Biochemist: The target is a Mor transcription activator domain-containing protein from Rikenellaceae, possibly just one domain of it.

Target sequence: MTLTVYDKQLIGEVERMFPDHHAGEVVERLIRMGVVDTVRCKILVVREYVNELVGRGTGKVDAMYMAAEKFCCSYEYVRKCMYYYKEVNLA

Starting minibinder, 89 residues: GRAAARAAVEELLRDPEVQRFFERRRDIAAELLRRELPDMSVSDFARIVVPLLTRTIRYAYRLTPEEDEALYELALPYFEEFFEEARRQ

Here is the predicted structure of the unmutated complex.
């Protein structure tokens, strides 16, 4: 299966945290084996980006619009990620 | 404090849904290590895998930084021991 933008961002983050461990290859394989849920990753990535911008001083509504632009999704989807997808399925 | 964070995480780990989450992914990850990564040390593999799993729990249960650290400290040796045992078989 083709890796999404969200999958590649997660892989890049892990590679920066563990540069000496082939971590990107491990993460990619875990994604392909279904250990990391791509829908869950998308929701969590959106939340993390918005929270990072707010933490740096951006207004929350502005941060959510920026996330919508960055992830090529609607503002309403971003809003759902922040408030309505409370429980990411753990199974 | 740190004692409270550990106690909260220990209670979280008693939740059957959390146990199932870790056990399912533990089994899949162990199979990956055994079949496809025979030259990778268990310690290195666990240090990559465990944060990915605890990150999901962190966001799902909105863990504090102290709780997140406690979860990692409890989870890492658990996964290392399981991966070592799985590799021996």
């Amino acid at each position: 299966m083709t890796l999404t933008v969200y999958d590649k961002q997660l892989i890049g983050e892990v590679e920066r945290m563990f540069p000496d461990h082939h971590a990107g290859e491990v993460v990619e394989r875990l994604i392909r084996m279904g250990v990391v849920d791509t829908v869950r990753c998308k929701i969590l990535v959106v939340r993390e980006y918005v929270n990072e911008l707010v933490g740096r001083g951006t207004g929350k509504v502005d941060a959510m619009y920026m996330a919508a632009e960055k992830f090529c999704c609607s503002y309403e989807y971003v809003r759902k990620c922040m408030y309505y997808y409370k429980e990411v399925n753990l199974a | 404090g740190r004692a409270a964070a550990r106690a909260a995480v220990e209670e979280l780990l008693r939740d059957p849904e959390v146990q199932r989450f870790f056990e399912r992914r533990r089994d899949i990850a162990a199979e990956l290590l055994r079949r496809e990564l025979p030259d990778m040390s268990v310690s290195d593999f666990a240090r990559i895998v465990v944060p990915l799993l605890t990150r999901t729990i962190r966001y799902a249960y909105r863990l504090t930084p102290e709780e997140d650290e406690a979860l990692y400290e409890l989870a890492l040796p658990y996964f290392e021991e399981f991966f070592e045992e799985a590799r021996r078989q």

What is the site like?

Structural biologist: It is mostly helical, with nonpolar target residues such as Leu10, Val14, Phe18, Val26, Leu30 and Leu90, and charged ones such as Glu13, Arg29, Arg32 and Glu48. All structures and binding effects here are computed rather than measured, and may be mistaken.

Biochemist: Following D44A/R47E/Y59H, how does the binder compare with the start?

Structural biologist: It is predicted to bind better and becomes the reference, the best design so far, on which each candidate is built. The start has no reliable placement on the target. Now, in binder helix 3, His59 rests on target Val45 and hydrogen-bonds to target Glu48, Glu47 grazes target Phe18, and Ala44 has no lasting contact. The hydrogen bond may help, but no swap is isolated.

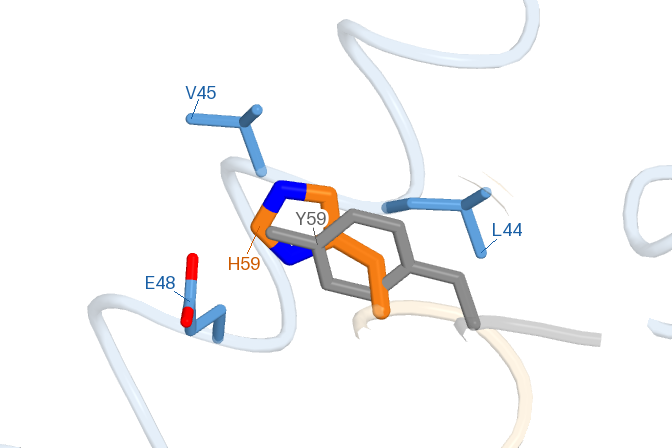
Binder swap Y59H, with the old side chain gray, the new one orange, and target Leu44, Val45 and Glu48 blue. In every panel, a dashed line is a polar contact in that particular model; the text goes by what most predictions agree on, which may be fewer bonds.

Biochemist: Does binding rise after L32V/H59Y?

Structural biologist: No, it is predicted to fall. In the reference, Leu32 in binder helix 2 lies against target Arg29, Leu30 and Met33, and binder His59 bonds to target Glu48. The candidate cannot be placed reliably, so the shorter valine, the bulkier tyrosine or both could be responsible.

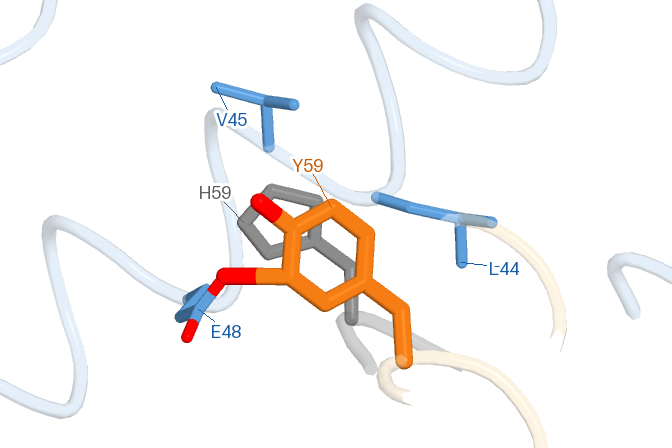
Binder swap H59Y with target Leu44, Val45 and Glu48.

Biochemist: What happens to binding if we go with R62G?

Structural biologist: Predicted binding improves, and the swap stays. In a binder loop, Arg62 only brushes target Asn51, and Gly62 only brushes target Glu48. Nearby, binder Ala60 gains packing against target Leu44, so glycine's flexibility may let the end of helix 3 settle.

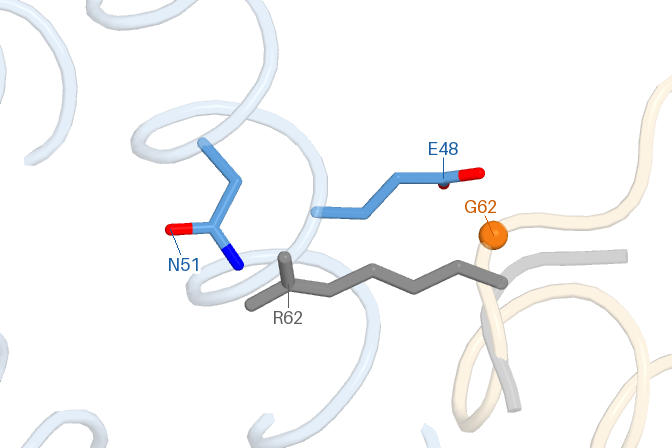
Binder swap R62G with target Glu48 and Asn51.

Biochemist: How does V18F/F21Y/R55N compare with the reference?

Structural biologist: It is expected to bind far worse, with no dependable pose. In the reference, binder Phe21 packs against target Leu90, which binder Val18 just reaches. Binder Arg55 lies on target Cys41 and forms a salt bridge with target Glu13. Short, neutral asparagine cannot keep that bridge, though the enlarged side chains near Leu90 may also hurt.

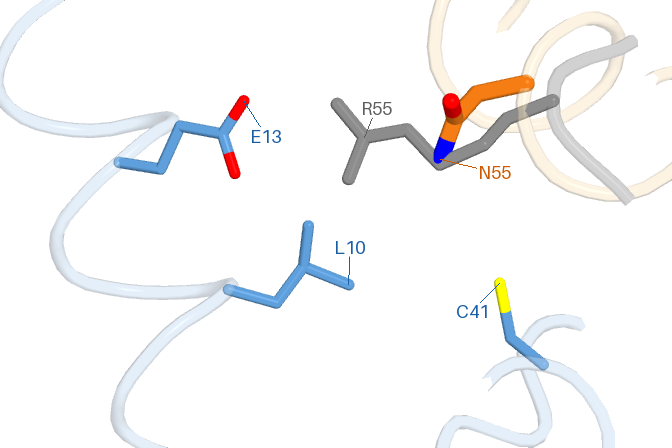
Binder swap R55N, overlaid on the earlier pose, with target Leu10, Glu13 and Cys41.

Biochemist: Does R25K/L52F raise binding?

Structural biologist: No, predicted binding falls sharply, and the placement becomes uncertain. In the reference, binder Arg25 packs against target Val35 and hydrogen-bonds to its backbone, despite the like charge of target Arg40 nearby. Binder Leu52 nestles among target Leu10, Val27 and Val36. Lysine may miss the bond, or phenylalanine may crowd that patch.

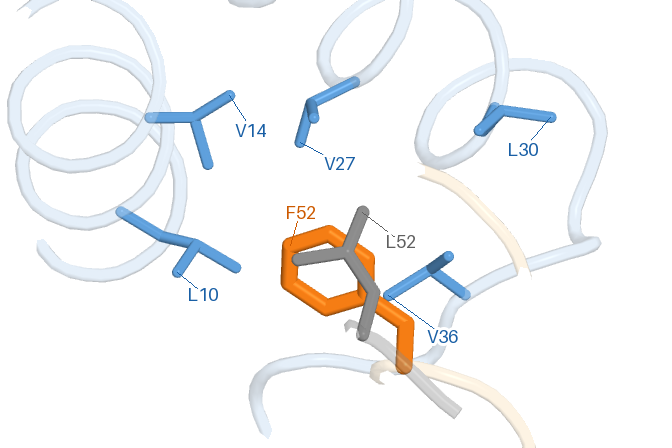
Binder swap L52F with target Leu10, Val14, Val27, Leu30 and Val36.

Biochemist: What happens with E17L/E36D?

Structural biologist: Modelled binding gets much weaker, and no clear pose emerges. On the reference's helix 2, Glu17 leans on target Leu90 and Glu36 forms a salt bridge with target Arg29. Aspartate keeps the charge but may lack the reach, although its effect cannot be separated from the leucine's.

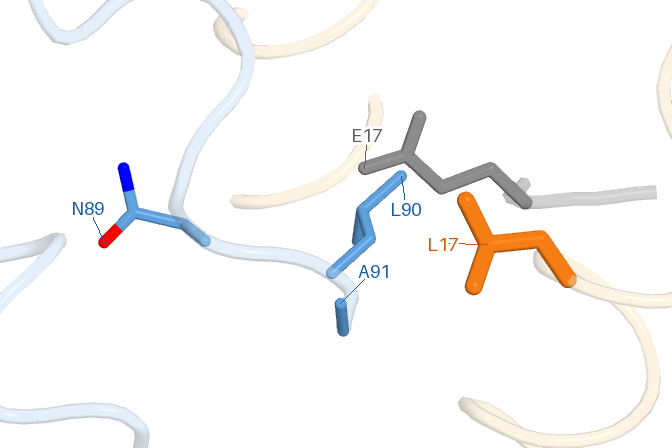
Binder swap E17L with target Asn89, Leu90 and Ala91.

Biochemist: Following L32V/P51W, how does the binder compare?

Structural biologist: It is predicted to bind better, and both swaps carry forward. Binder Pro51 has no stable contact, whereas Trp51 covers target Val14, Met17 and Phe18. Binder Val32 keeps leucine's partners. Binder Glu36 gains a salt bridge to target Arg32 and, with binder Leu37, packing against target Arg29, while binder Leu52, His59 and Ala60 lose some packing. Trading a helix-straining proline for a broad ring on a nonpolar patch plausibly helps, but the pair shares the credit.

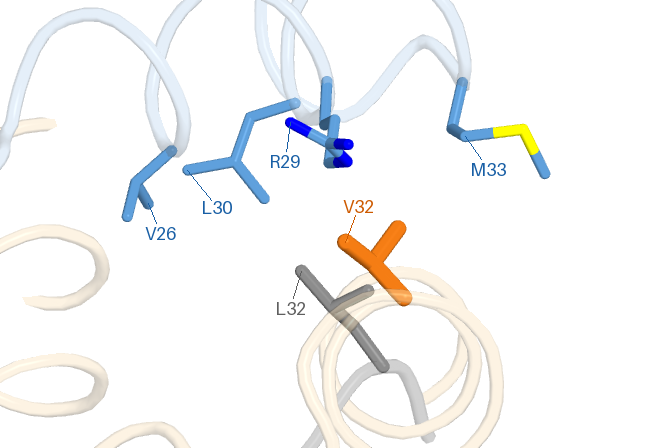
Binder swap L32V with target Val26, Arg29, Leu30 and Met33.

Biochemist: Does binding rise after R58V?

Structural biologist: No, it falls in the prediction. Arg58 in binder helix 3 forms a salt bridge with target Glu48, while valine finds no steady partner. The bridge from binder Arg55 to target Glu13 also disappears, suggesting that these acidic residues favor long, positive partners.

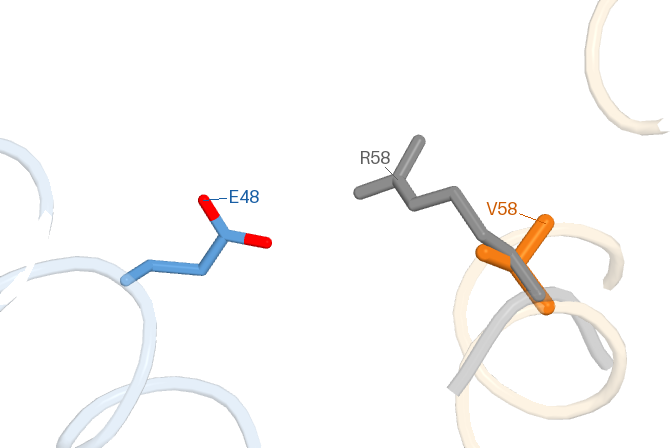
Binder swap R58V with target Glu48.

Biochemist: What if we go with A44S?

Structural biologist: Computed binding gets weaker. Binder Ala44 now sits against target His21, as does serine, and binder Arg25 even gains a hydrogen bond to the backbone of target Leu90. The contacts do not explain the loss.

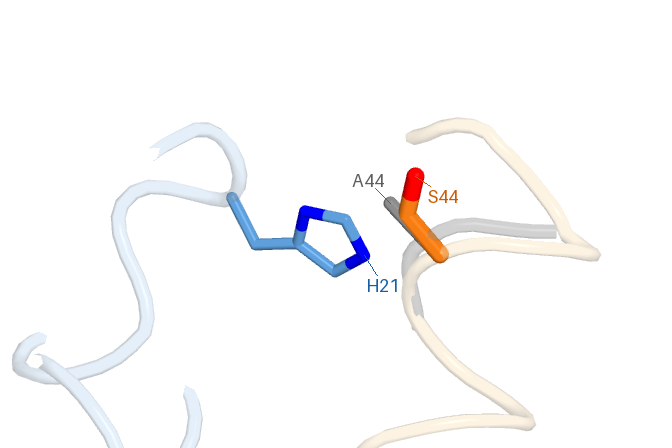
Binder swap A44S with target His21.

Biochemist: How does L52F alone compare with the reference?

Structural biologist: It is predicted to bind far worse. Leu52 in binder helix 3 contacts target Leu10, and with phenylalanine the binder has no convincing placement. This time the swap is isolated. Both side chains are hydrophobic, so the likely problem is the size and shape of the ring.

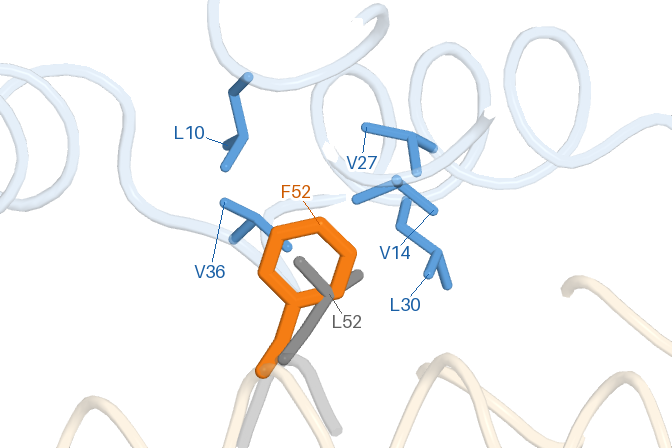
Binder swap L52F with target Leu10, Val14, Val27, Leu30 and Val36.

Biochemist: Does binding go up with E36Q/A60K/Y61F?

Structural biologist: No, it is expected to drop steeply. Binder Gln36 still packs against target Arg29 and hydrogen-bonds to it, but loses glutamate's salt bridges to target Arg29 and Arg32. Binder Lys60 trades alanine's packing on target Val88 for a bond to its backbone and contact with target Leu90, which either ring at binder position 61 touches. Binder Glu47 and Ile48 also lose contacts at target His21. The lost charge pairing is a plausible cause among several.

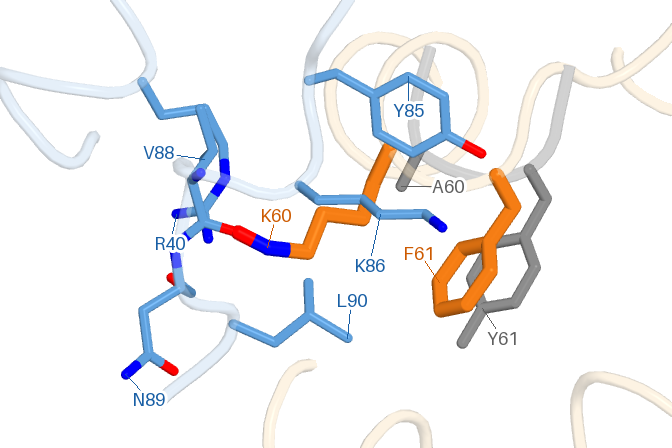
Binder swaps A60K/Y61F with target Arg40, Tyr85, Val88 and Leu90.

Biochemist: What happens to binding with A44E/V49A?

Structural biologist: It weakens in the model. Binder Glu44 keeps the contact with target His21 and adds hydrogen bonding to target His22. However, binder Val49 packs against target Leu30, which alanine hardly reaches. Lost nonpolar packing may outweigh the new bonds, or position 44 may simply prefer alanine, as the serine result hints.

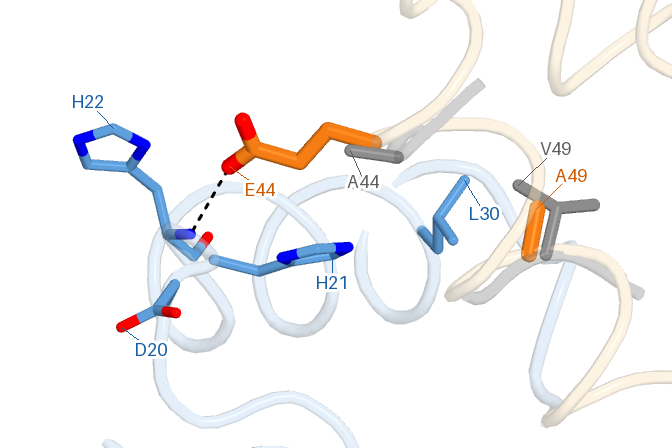
Binder swaps A44E/V49A with target Asp20, His21, His22 and Leu30.

Biochemist: Following D27G/M40L, how does the binder compare?

Structural biologist: It is predicted to bind better and becomes the reference. In a binder loop, Met40 lies against target Val26, while Leu40 lies against target His22. Position 27 in binder helix 2 has no persistent contact either way. The shifted loop packing may help, but an indirect effect of glycine is also possible.

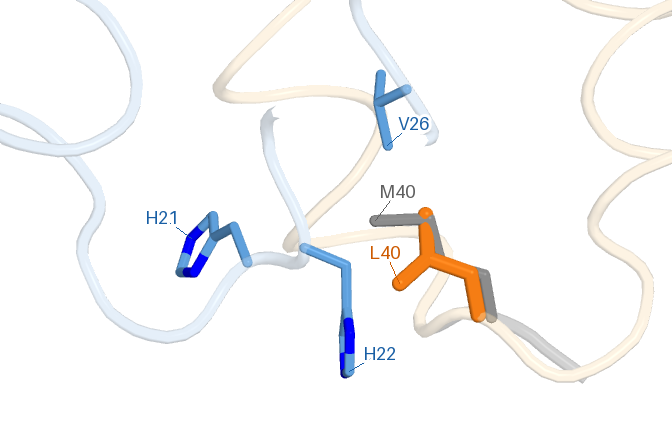
Binder swap M40L with target His21, His22 and Val26.

Biochemist: Does binding rise after I57M/Y61W?

Structural biologist: No, predicted binding falls a long way. Ile57 and Tyr61 in binder helix 3 both press against target Leu90, and neither replacement holds a target contact. Binder Glu17 loses Leu90 too. Although binder Leu52 gains packing on target Val14 and Val27, the fit around target Leu90 seems to matter more.

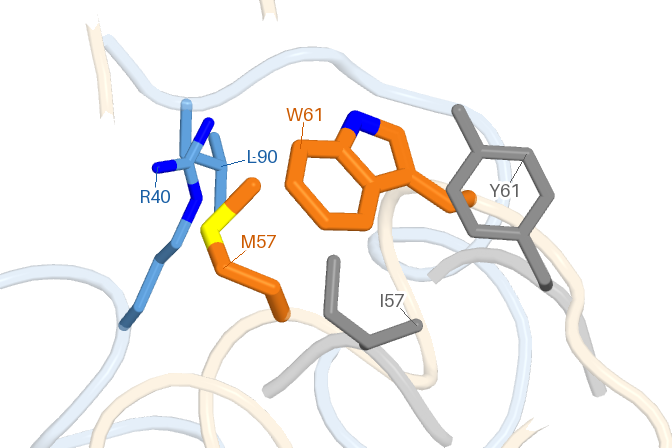
Binder swaps I57M/Y61W with target Arg40 and Leu90.

Biochemist: What happens if we go with F21Y/I48L?

Structural biologist: Modelled binding gets much weaker. Binder Tyr21 stays on target Leu90. Binder Ile48 fits among target Val14, Phe18, His21, Ala23 and Val26, and leucine exchanges His21 for target Val27. Binder Ala44 and Glu47 lose packing, and binder Glu36 loses its bridge to target Arg32. Different branching may shift helix 3, though the added hydroxyl could also contribute.

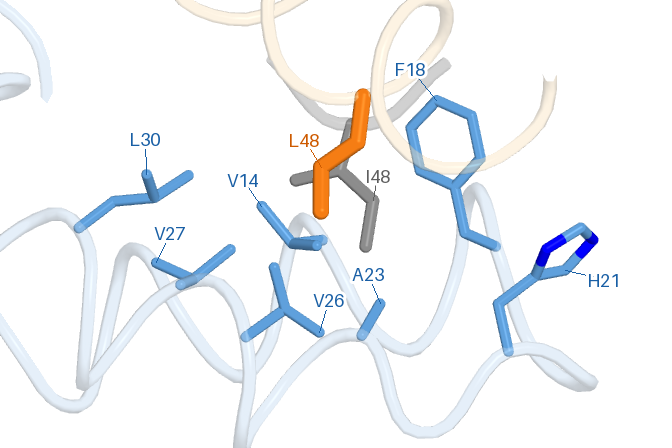
Binder swap I48L with target Val14, Phe18, His21, Ala23, Val26 and Val27.

Biochemist: How does I48N compare with the reference?

Structural biologist: It is expected to bind far worse. Binder Asn48 retains target Val14, Ala23 and Val26 but loses target Phe18 and His21. Farther off, the binder loses its Arg25 bond to target Ala91 and its Glu36 bridge to target Arg32. Burying a polar amide in this largely nonpolar pocket is probably costly.

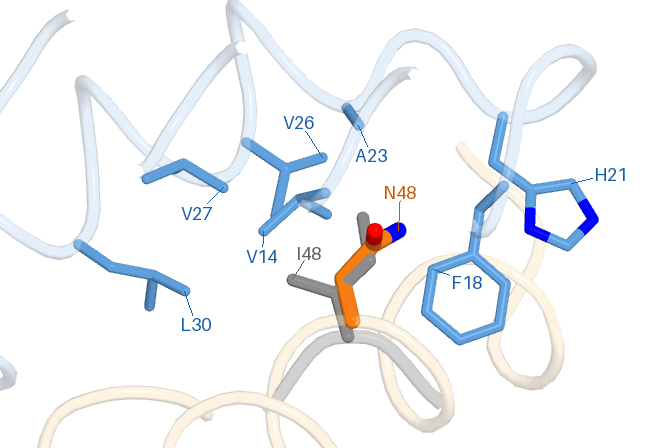
Binder swap I48N with target Val14, Phe18, His21, Ala23 and Val26.

Biochemist: Does E36L/L53D increase binding?

Structural biologist: No, computed binding falls. Binder Leu36 still lies against target Arg29 but cannot form glutamate's salt bridges. Binder Leu53 only skims target Val35, and aspartate loses even that. Both the missing charge at 36 and the new charge near a nonpolar surface could hurt.

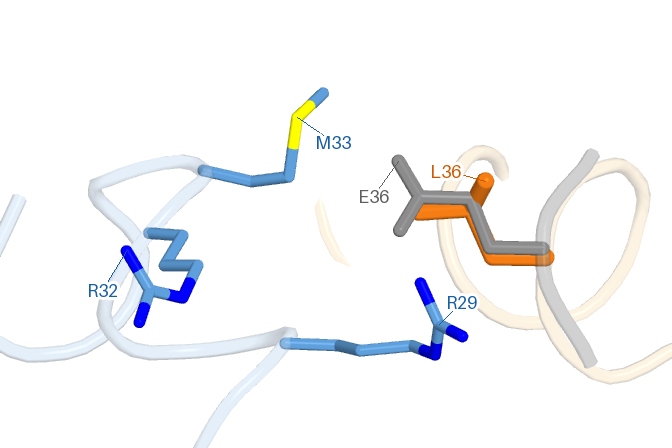
Binder swap E36L with target Arg29, Arg32 and Met33.

Biochemist: What happens to binding with H59L?

Structural biologist: It is predicted to weaken. Binder His59 now packs against target Leu44 and Arg47 and hydrogen-bonds to target Arg47 and Glu48. Leucine keeps the packing without the bonds. Binder Arg55 gains a salt bridge to target Glu48, apparently too little to replace histidine's polar contacts.

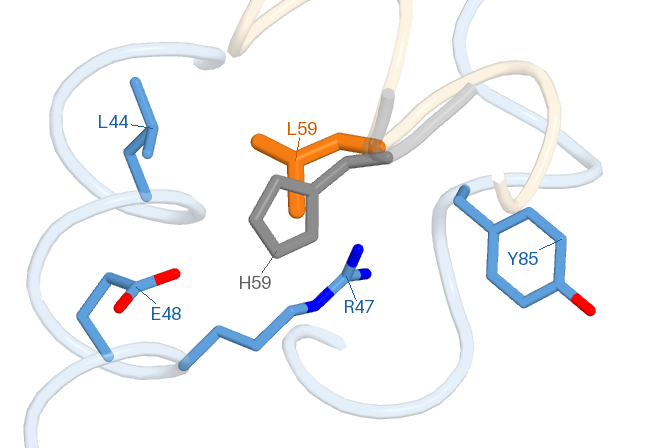
Binder swap H59L with target Leu44, Arg47, Glu48 and Tyr85.

Biochemist: Which design is best overall?

Structural biologist: The one carrying D27G/L32V/M40L/D44A/R47E/P51W/Y59H/R62G. It is predicted to bind far better than the start, with a confidently modelled interface.

Its sequence: GRAAARAAVEELLRDPEVQRFFERRRGIAAEVLRRELPDLSVSAFAEIVVWLLTRTIRHAYGLTPEEDEALYELALPYFEEFFEEARRQ

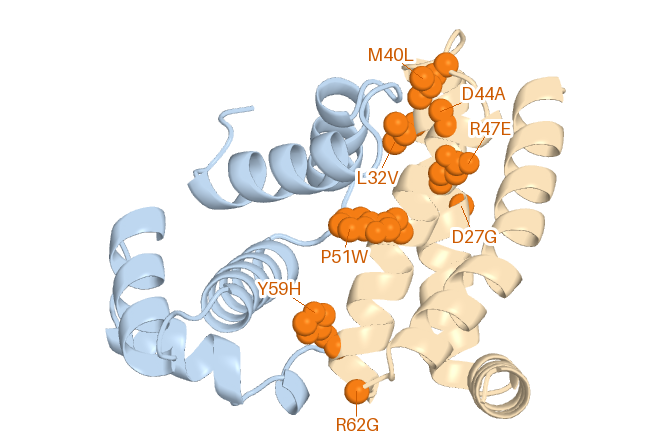
The final complex, with the target pale blue, the binder pale orange, and side chains that differ from the start as orange spheres.

Biochemist: So what does this target want from a binder?

Structural biologist: The predictions favor a closely fitted nonpolar face on binder helix 3: Ile48 in the pocket around target Val14 and Phe18, Trp51 beside it, Leu52 on target Leu10, Phe45 and Val49 on target Leu30, and a small Ala44 on target His21. Binder Glu17, Phe21, Ile57 and Tyr61 gather around target Leu90.

Around that core they favor matched polar partners: binder Glu36 for target Arg29 and Arg32, binder Arg55 and Arg58 for target Glu13 and Glu48, and a hydrogen-bonding histidine at binder position 59.

Single swaps in the binder argue against phenylalanine at 52, asparagine at 48, serine at 44, valine at 58 and leucine at 59. Combined swaps argue, less directly, against shortening or neutralizing Glu36, or reshaping the side chains around target Leu90.